Nanobody edits against a winged helix-turn-helix regulator

The starting design was a nanobody of 113 residues, modelled against a mostly helical surface of a winged helix-turn-helix transcriptional regulator from a Candidatus Lokiarchaeota archaeon. Every structure and every change in binding described here was a computer prediction, and none was measured.

Target sequence: MSKQIDWDTYSKLISSKYRLDIFLILSKNSLSPKQISLKTKISISHVSRTLKELEELNLVKCLTSEKIKKGKIFAISDESSIYLEEITRNLINKD

Starting nanobody: QVQLVESGGGLVQPGRSLRLSCAASGYSVSDYAQAWYRQAPGKQRELVASIFIVGGTDYADSVKGRFTISRDNGKNTVYLQMNSLKPEDTAVYYCNVYATNYWGQGTQVTVSS

Backbone model:
């Protein structure tokens, strides 16, 4: 499977403060929606919506199994490394 | 090109305050989360504070209530206000574009009686 950036996905990631903040905090640690809300001060309802959006983009995944009902834990997906690299590259090229 | 330049470090007595500045160029501090890290001699670099695009802030437990991260988008600058300084806060302080490899050169803070 080719590891190429889907530029529509990248555009959606960087065009939302919510998507970008949540994606980047999850790149450092796996976290529950409550932990994300506390750390970013984004409301829990916005966090939940944003996590769903990021999952649909294949940028984040839920780590907890269906057998575990005590708070879900999220992380960035394995495919997300190329998007992290592109965020860094875009910083360089913004000038 | 992205550049981060820290300033404001120095030698201070315990209980005093310092304010660190991180002047950014090549990008807007309003578009990315920002962080301060510190590294004491012989220790691993540790996250001290972060400020997210949306404005939320998060702190290491060891500095909660004493340190405050902020930014001034007009000056493209990130700040770390450090109050009630302790000898344990002695370190080189680095600003960082959160979750990236863009780092400043660091500013030394020494807290000594």
């Amino acid at each position: 499977m080719s590891k190429q950036i889907d530029w529509d996905t990248y555009s959606k990631l960087i065009s939302s403060k919510y998507r970008l903040d949540i994606f980047l905090i999850l790149s450092k640690n796996s976290l529950s929606p409550k932990q994300i809300s506390l750390k970013t001060k984004i409301s829990i309802s916005h966090v939940s919506r944003t996590l769903k959006e990021l999952e649909e983009l294949n940028l984040v995944k839920c780590l907890t199994s269906e057998k575990i009902k005590k708070g879900k834990i999220f992380a960035i997906s394995d495919e997300s490394s190329i998007y992290l690299e592109e965020i860094t590259r875009n910083l360089i090229n913004k000038d | 090109q992205v550049q981060l330049v820290e300033s404001g470090g120095g030698l201070v007595q315990p209980g005093r305050s310092l304010r660190l500045s991180c002047a950014a160029s090549g990008y807007s501090v309003s578009d990315y989360a920002q962080a301060w890290y510190r590294q004491a001699p012989g220790k691993q670099r540790e996250l001290v504070a972060s400020i997210f695009i949306v404005g939320g802030t998060d702190y290491a437990d060891s500095v909660k209530g004493r340190f405050t991260i902020s930014r001034d988008n007009g000056k493209n600058t990130v700040y770390l206000q450090m109050n009630s300084l302790k000898p344990e806060d002695t370190a080189v302080y680095y600003c960082n574009v959160y979750a990236t490899n863009y780092w400043g050169q660091g500013t030394q803070v020494t807290v000594s009686s």

Residues were numbered sequentially along each chain, without an antibody numbering scheme. The nanobody's CDR2 placed F52, I53 and V54 around target D21, with backbone hydrogen bonds to it from the latter two, while binder D58 formed a salt bridge with target K39. In CDR3, Y98 lay against target L24, I25 and K28, and Y102 against target T88, L91 and I92. Binder V2, Y27, Y32 and V97 also gathered around target L91, and D31 in CDR1 paired with target K94. This design was the first baseline, meaning the best design so far, against which each mutant was compared.

The first mutant combined T57D in CDR2 with Y98L in CDR3, and it underperformed the baseline in silico by a wide margin. The tyrosine had spanned target L24, I25 and K28, but the smaller leucine reached only K28. D57 gained a hydrogen bond between its backbone and that of target K39, while binder D31 lost its salt bridge. Reduced hydrophobic coverage was a plausible cause, although the two edits were not separated.

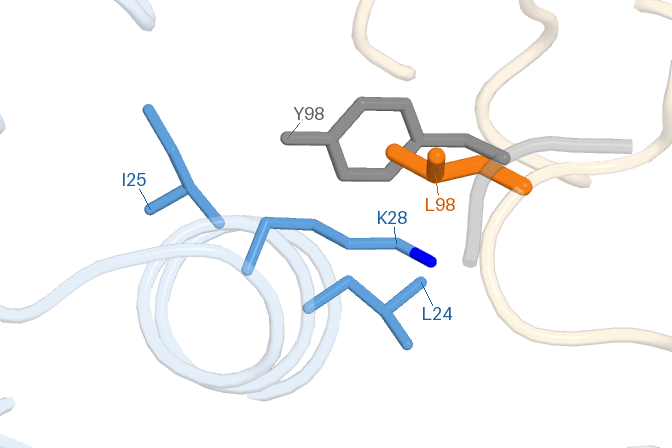
Y98L beside target L24, I25 and K28, with the old side chain in gray, the new one in orange and target residues in blue. Dashes in these pictures mark polar contacts in a single prediction; some don't hold up in repeat predictions, and the text doesn't count them.

With the single CDR2 edit I53F, the mutant greatly underperformed in silico. The isoleucine had nestled against target K17, L20 and D21 while its backbone hydrogen-bonded to D21. The phenylalanine version could not be placed reliably on the target, perhaps because a broad, rigid ring did not fit that space.

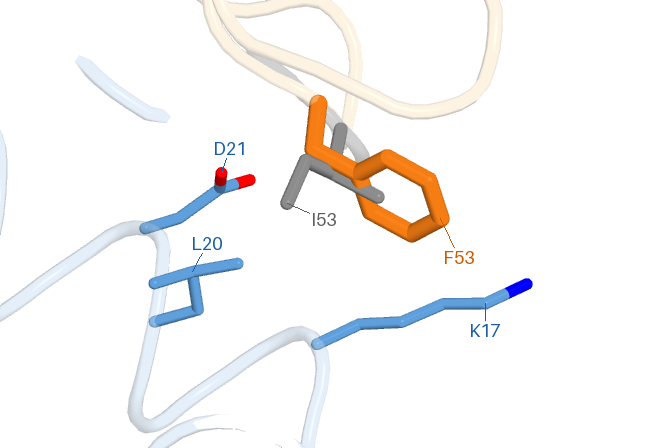
I53F with target K17, L20 and D21.

Pairing D58A in CDR2 with T100Q in CDR3 gave a mutant that underperformed badly in silico. Alanine removed the carboxylate that had paired with target K39, whereas T100 had only grazed target T88 and L91. The lost charge was the likelier culprit, but two edits and an uncertain binding geometry left that unproven.

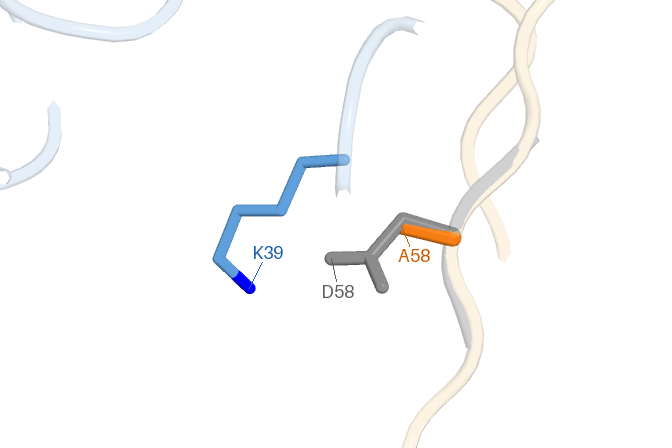
D58A near target K39, with the mutant laid onto the earlier design's pose.

The mutant carrying F52I and Y102R also underperformed heavily in silico, with no dependable placement. Both edits took an aromatic ring out of the interface. F52 had covered target D21, I25, K39 and T40, and Y102 had contacted target T88, L91 and I92, with a hydrogen bond to the T88 backbone. Either substitution could have been responsible.

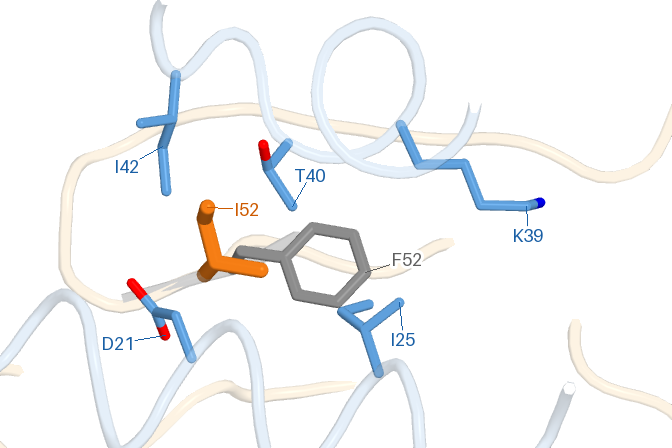
F52I among target D21, I25, K39, T40 and I42.

T100S, alone in CDR3, underperformed the baseline in silico. Threonine had brushed target T88 and L91, and serine, one methyl group smaller, brushed only T88. That methyl may have offered a little useful hydrophobic contact, though such faint interactions explained the result only weakly.

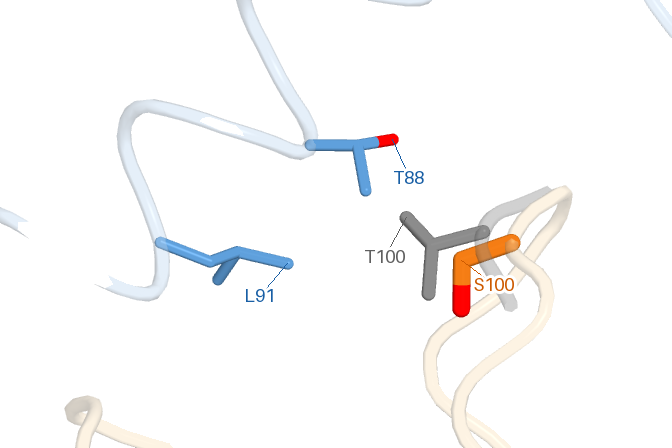
T100S next to target T88 and L91.

At the neighbouring position, A99Q produced a mutant that underperformed in silico. Alanine had made only glancing contact with target L24, S27 and K28. Glutamine hydrogen-bonded to target S27 and rested against K28, but the salt bridge from binder D31 to target K94 disappeared. An added hydrogen bond thus did not guarantee a better prediction, and the local contacts did not account for the decline.

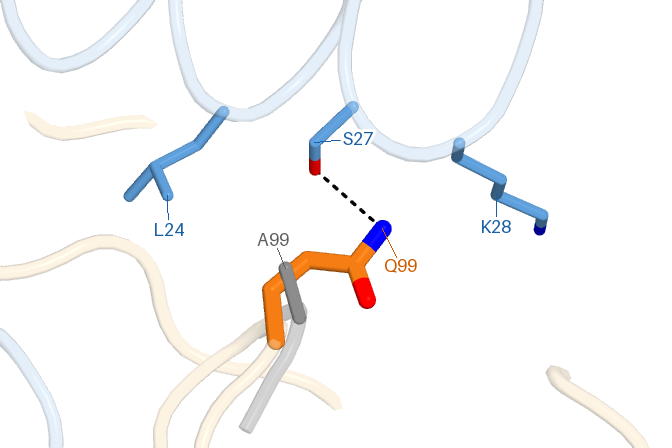
A99Q with target L24, S27 and K28.

Y27R in CDR1 came together with G56P in CDR2, and the mutant underperformed severely in silico. Binder Y27 had leaned on target L91, while G56 had skirted target K39, T40 and K41. Proline restricts a backbone that glycine leaves flexible, so it may have distorted CDR2. No trustworthy complex emerged to check this, and the arginine could also have contributed.

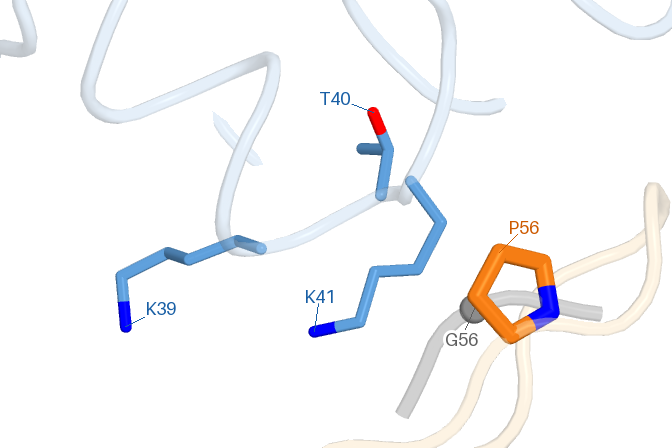
G56P alongside target K39, T40 and K41.

The F52Y mutant underperformed in silico. Its ring still met target I25, K39 and T40, but the contact with D21 was gone. Tyrosine differs from phenylalanine only by a hydroxyl, and that polar group, which gained no hydrogen bond to the target, may have nudged the ring out of place.

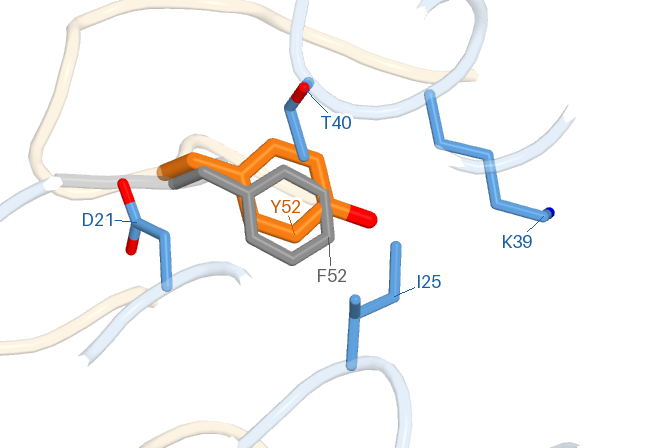
F52Y with target D21, I25, K39 and T40.

When the same position was changed by F52V, the mutant underperformed by far in silico and had no well-defined position on the target. Valine is short and branches at its beta carbon, right beside the backbone. It probably could not fill the space that phenylalanine had occupied between target D21, I25, K39 and T40.

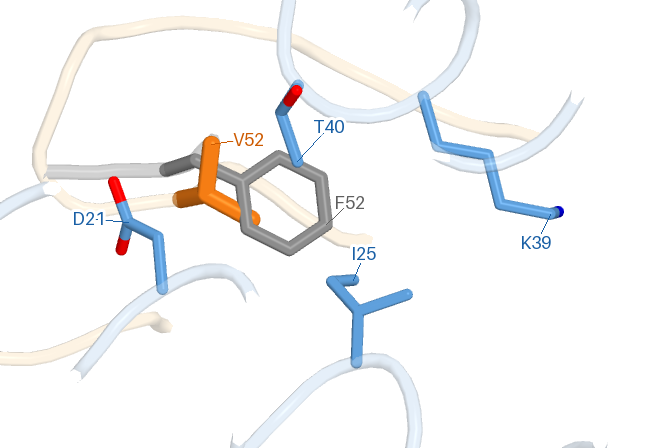
F52V amid target D21, I25, K39 and T40.

A mutant joining F52Y to D58E underperformed sharply in silico. Both original side chains had touched target K39, and with both replaced the binding geometry became uncertain. Since F52Y alone had cost less, lengthening the acid by one methylene appeared to add to the damage in this setting, even though the charge was preserved.

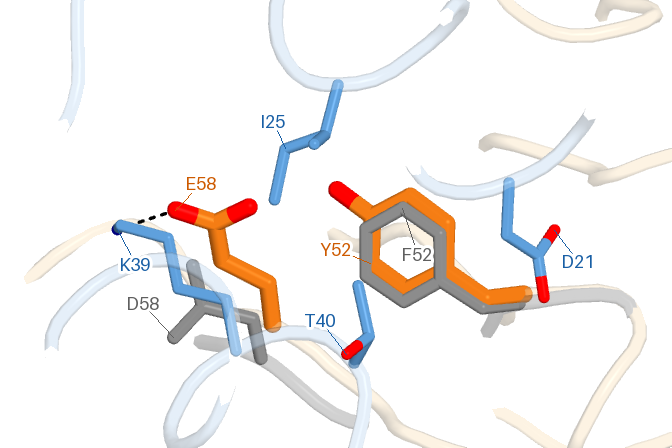
F52Y and D58E near target D21, I25, K39 and T40.

D58G on its own underperformed the baseline in silico by a large margin, again without a credible complex. Glycine removed both the salt bridge and the side-chain contact with target K39, and it would also loosen the backbone. Together with the earlier mutant containing D58A, this suggested that the acid helped hold CDR2 in place.

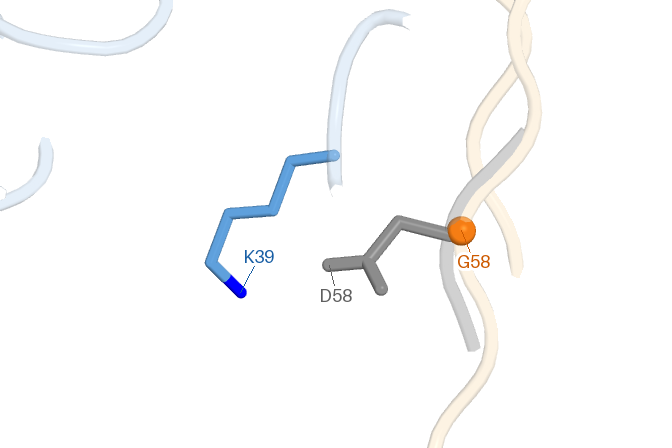
D58G beside target K39.

The combination of D58E and Y102D underperformed in silico. Here glutamate kept the salt bridge to target K39, so the longer acid could still reach its partner. D102 retained contact with target I92 but gave up the tyrosine's hydrogen bond and its contacts with T88 and L91. Elsewhere, binder Y32 picked up target L20 and binder D31 lost its salt bridge. A small charged group seemed a poor substitute for a ring on this largely hydrophobic patch, though that edit was not isolated.

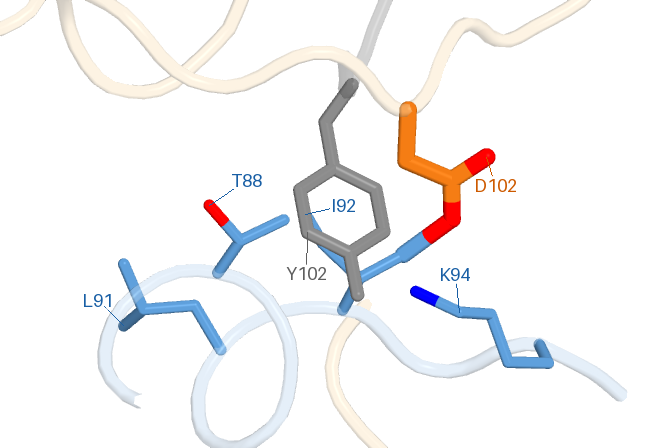
Y102D with target T88, L91, I92 and K94.

With F52W, the mutant outperformed the baseline in silico. Tryptophan kept the contacts with target D21, I25 and T40 and formed a hydrogen bond to the backbone of K39, where phenylalanine had simply rested against that residue. The indole offers both a nonpolar face and an NH donor, which may have suited this mixed surface. Binder Y98 also gained a hydrogen bond to target N29. This mutant became the baseline, and W52 was carried forward.

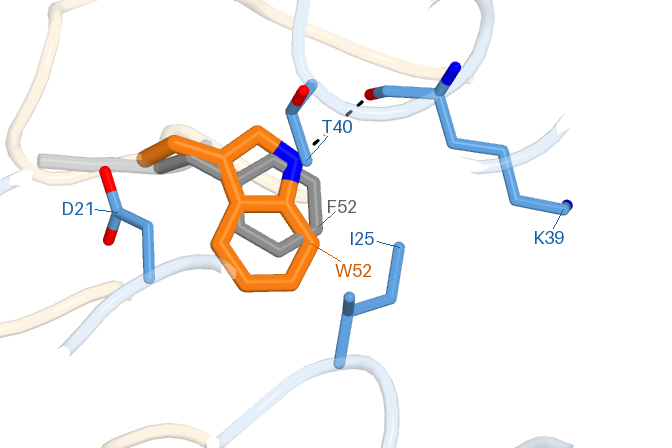
F52W among target D21, I25, K39 and T40.

Adding S28T in CDR1 and A99K in CDR3 gave a mutant that underperformed markedly in silico and could not be positioned with confidence. Binder S28 had no consistent contact with the target, whereas A99 now sat against target K28. A long, positive side chain beside that lysine could have brought crowding or repulsion in this arrangement.

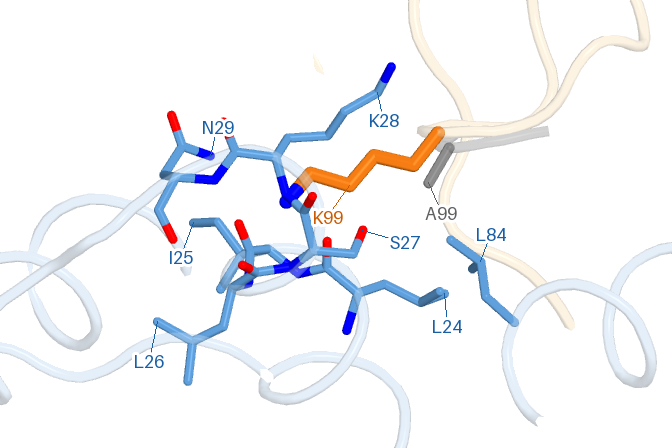
A99K near target L24, S27 and K28, with the mutant overlaid on the earlier design's pose.

Y27R together with T57Y underperformed in silico. The arginine still touched target L91 and added hydrogen bonds to the backbones of N90 and L91. Y57 kept the backbone hydrogen bond that T57 made to target K41 in this baseline. However, binder V2 and V97 both lost target L91, and binder D31 lost its salt bridge. New contacts from binder V2 to target I92 and from binder T100 to target T88 apparently did not compensate for disturbing that cluster.

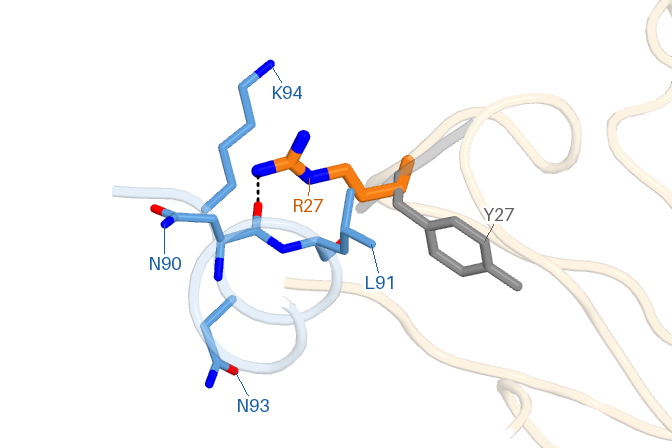
Y27R beside target N90, L91, N93 and K94.

Tested alone, A99K strongly underperformed the baseline in silico. Replacing the small alanine next to target K28 again left no convincing complex. The lysine was therefore enough to cause a large decline without S28T, at least while the binder carried W52.

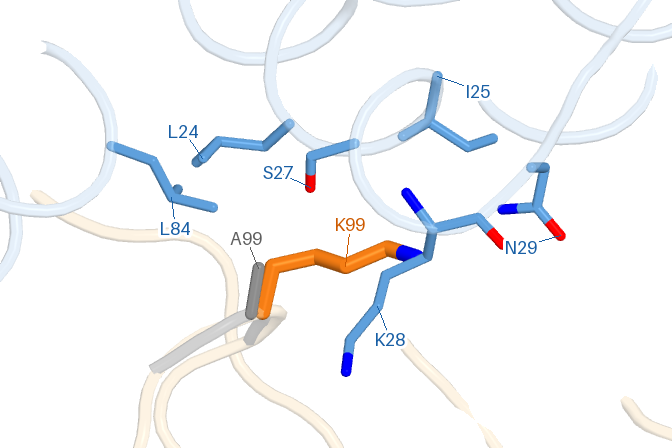
A99K around target L24, S27 and K28, with the mutant superimposed on the earlier design's pose.

The mutant combining W52L with A99K outperformed the baseline in silico. Leucine touched only target D21 and T40, giving up tryptophan's contact with I25 and its hydrogen bond, and the nanobody shifted on the target. K99 now lay against target L24 rather than K28, and its backbone hydrogen-bonded to target T88. Binder V2 and Y27 moved from target L91 to I92, which binder Y32 also reached. The salt bridge to target K94 was lost here too, so it was evidently dispensable.

This mutant differed from the A99K single mutant only at position 52. The smaller leucine therefore seemed to permit an arrangement that accommodated the lysine, although it was never tested without that partner. Both edits passed into the new baseline.

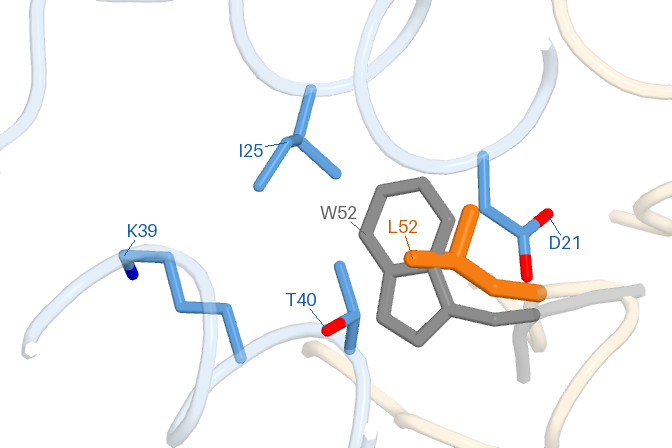
W52L with target D21, I25, K39 and T40.

Y27F in CDR1 and V54F in CDR2 yielded a mutant that outperformed the baseline in silico, and both were kept. F27 lay against target I92 as the tyrosine had, so that contact needed no hydroxyl. F54 preserved valine's contacts with target K17, Y18 and I42 and its backbone hydrogen bond to D21, while also pressing against D21. Binder D31 gained a salt bridge to target K17. Fuller packing by the ring was a reasonable explanation, but neither edit was tested alone.

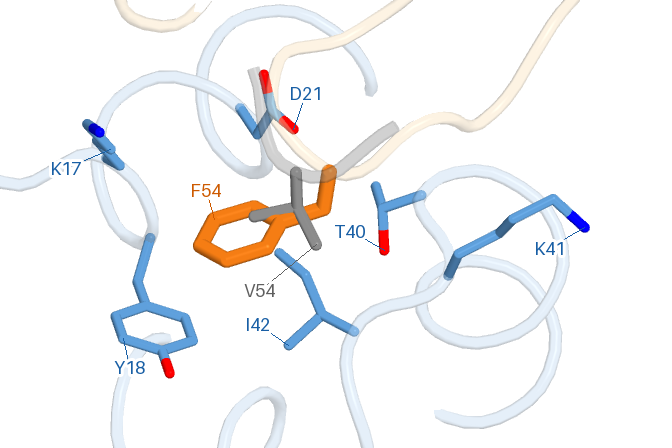
V54F among target K17, Y18, D21 and I42.

That mutant was the best design overall. It differed from the start by Y27F, F52L, V54F and A99K, outperformed it in silico by a wide margin, and had a confidently predicted interface.

Final nanobody: QVQLVESGGGLVQPGRSLRLSCAASGFSVSDYAQAWYRQAPGKQRELVASILIFGGTDYADSVKGRFTISRDNGKNTVYLQMNSLKPEDTAVYYCNVYKTNYWGQGTQVTVSS

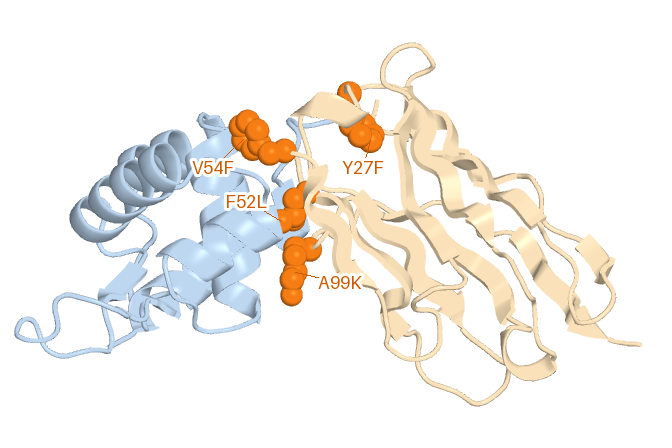
The whole final complex, with the target in pale blue, the binder in pale orange and the side chains that differ from the start as orange spheres.

Taken together, the predictions favored hydrophobic CDR2 side chains around target D21, with backbone hydrogen bonds to it from binder positions 53 and 54. The best combination was L52, against target D21, I25 and T40, followed by isoleucine at 53 and phenylalanine at 54. Tryptophan suited position 52 when 99 was alanine, whereas lysine at 99 was favored only alongside L52. Acids facing target lysines also featured, with binder D31 ending beside K17 and binder D58 beside K28 instead of K39.

A second patch, target I87, T88, L91 and I92, was best served by nonpolar and aromatic groups from binder V2, F27, Y32, V97 and Y102, supported by T100 and by backbone hydrogen bonds from K99 and N101. In the backgrounds tested, the predictions disfavored valine or tyrosine at 52, phenylalanine at 53, removal of the acid at 58, glutamine at 99 and serine at 100. Charged replacements for the rings at 27 and 102 also fared poorly, though they were only tried alongside other edits.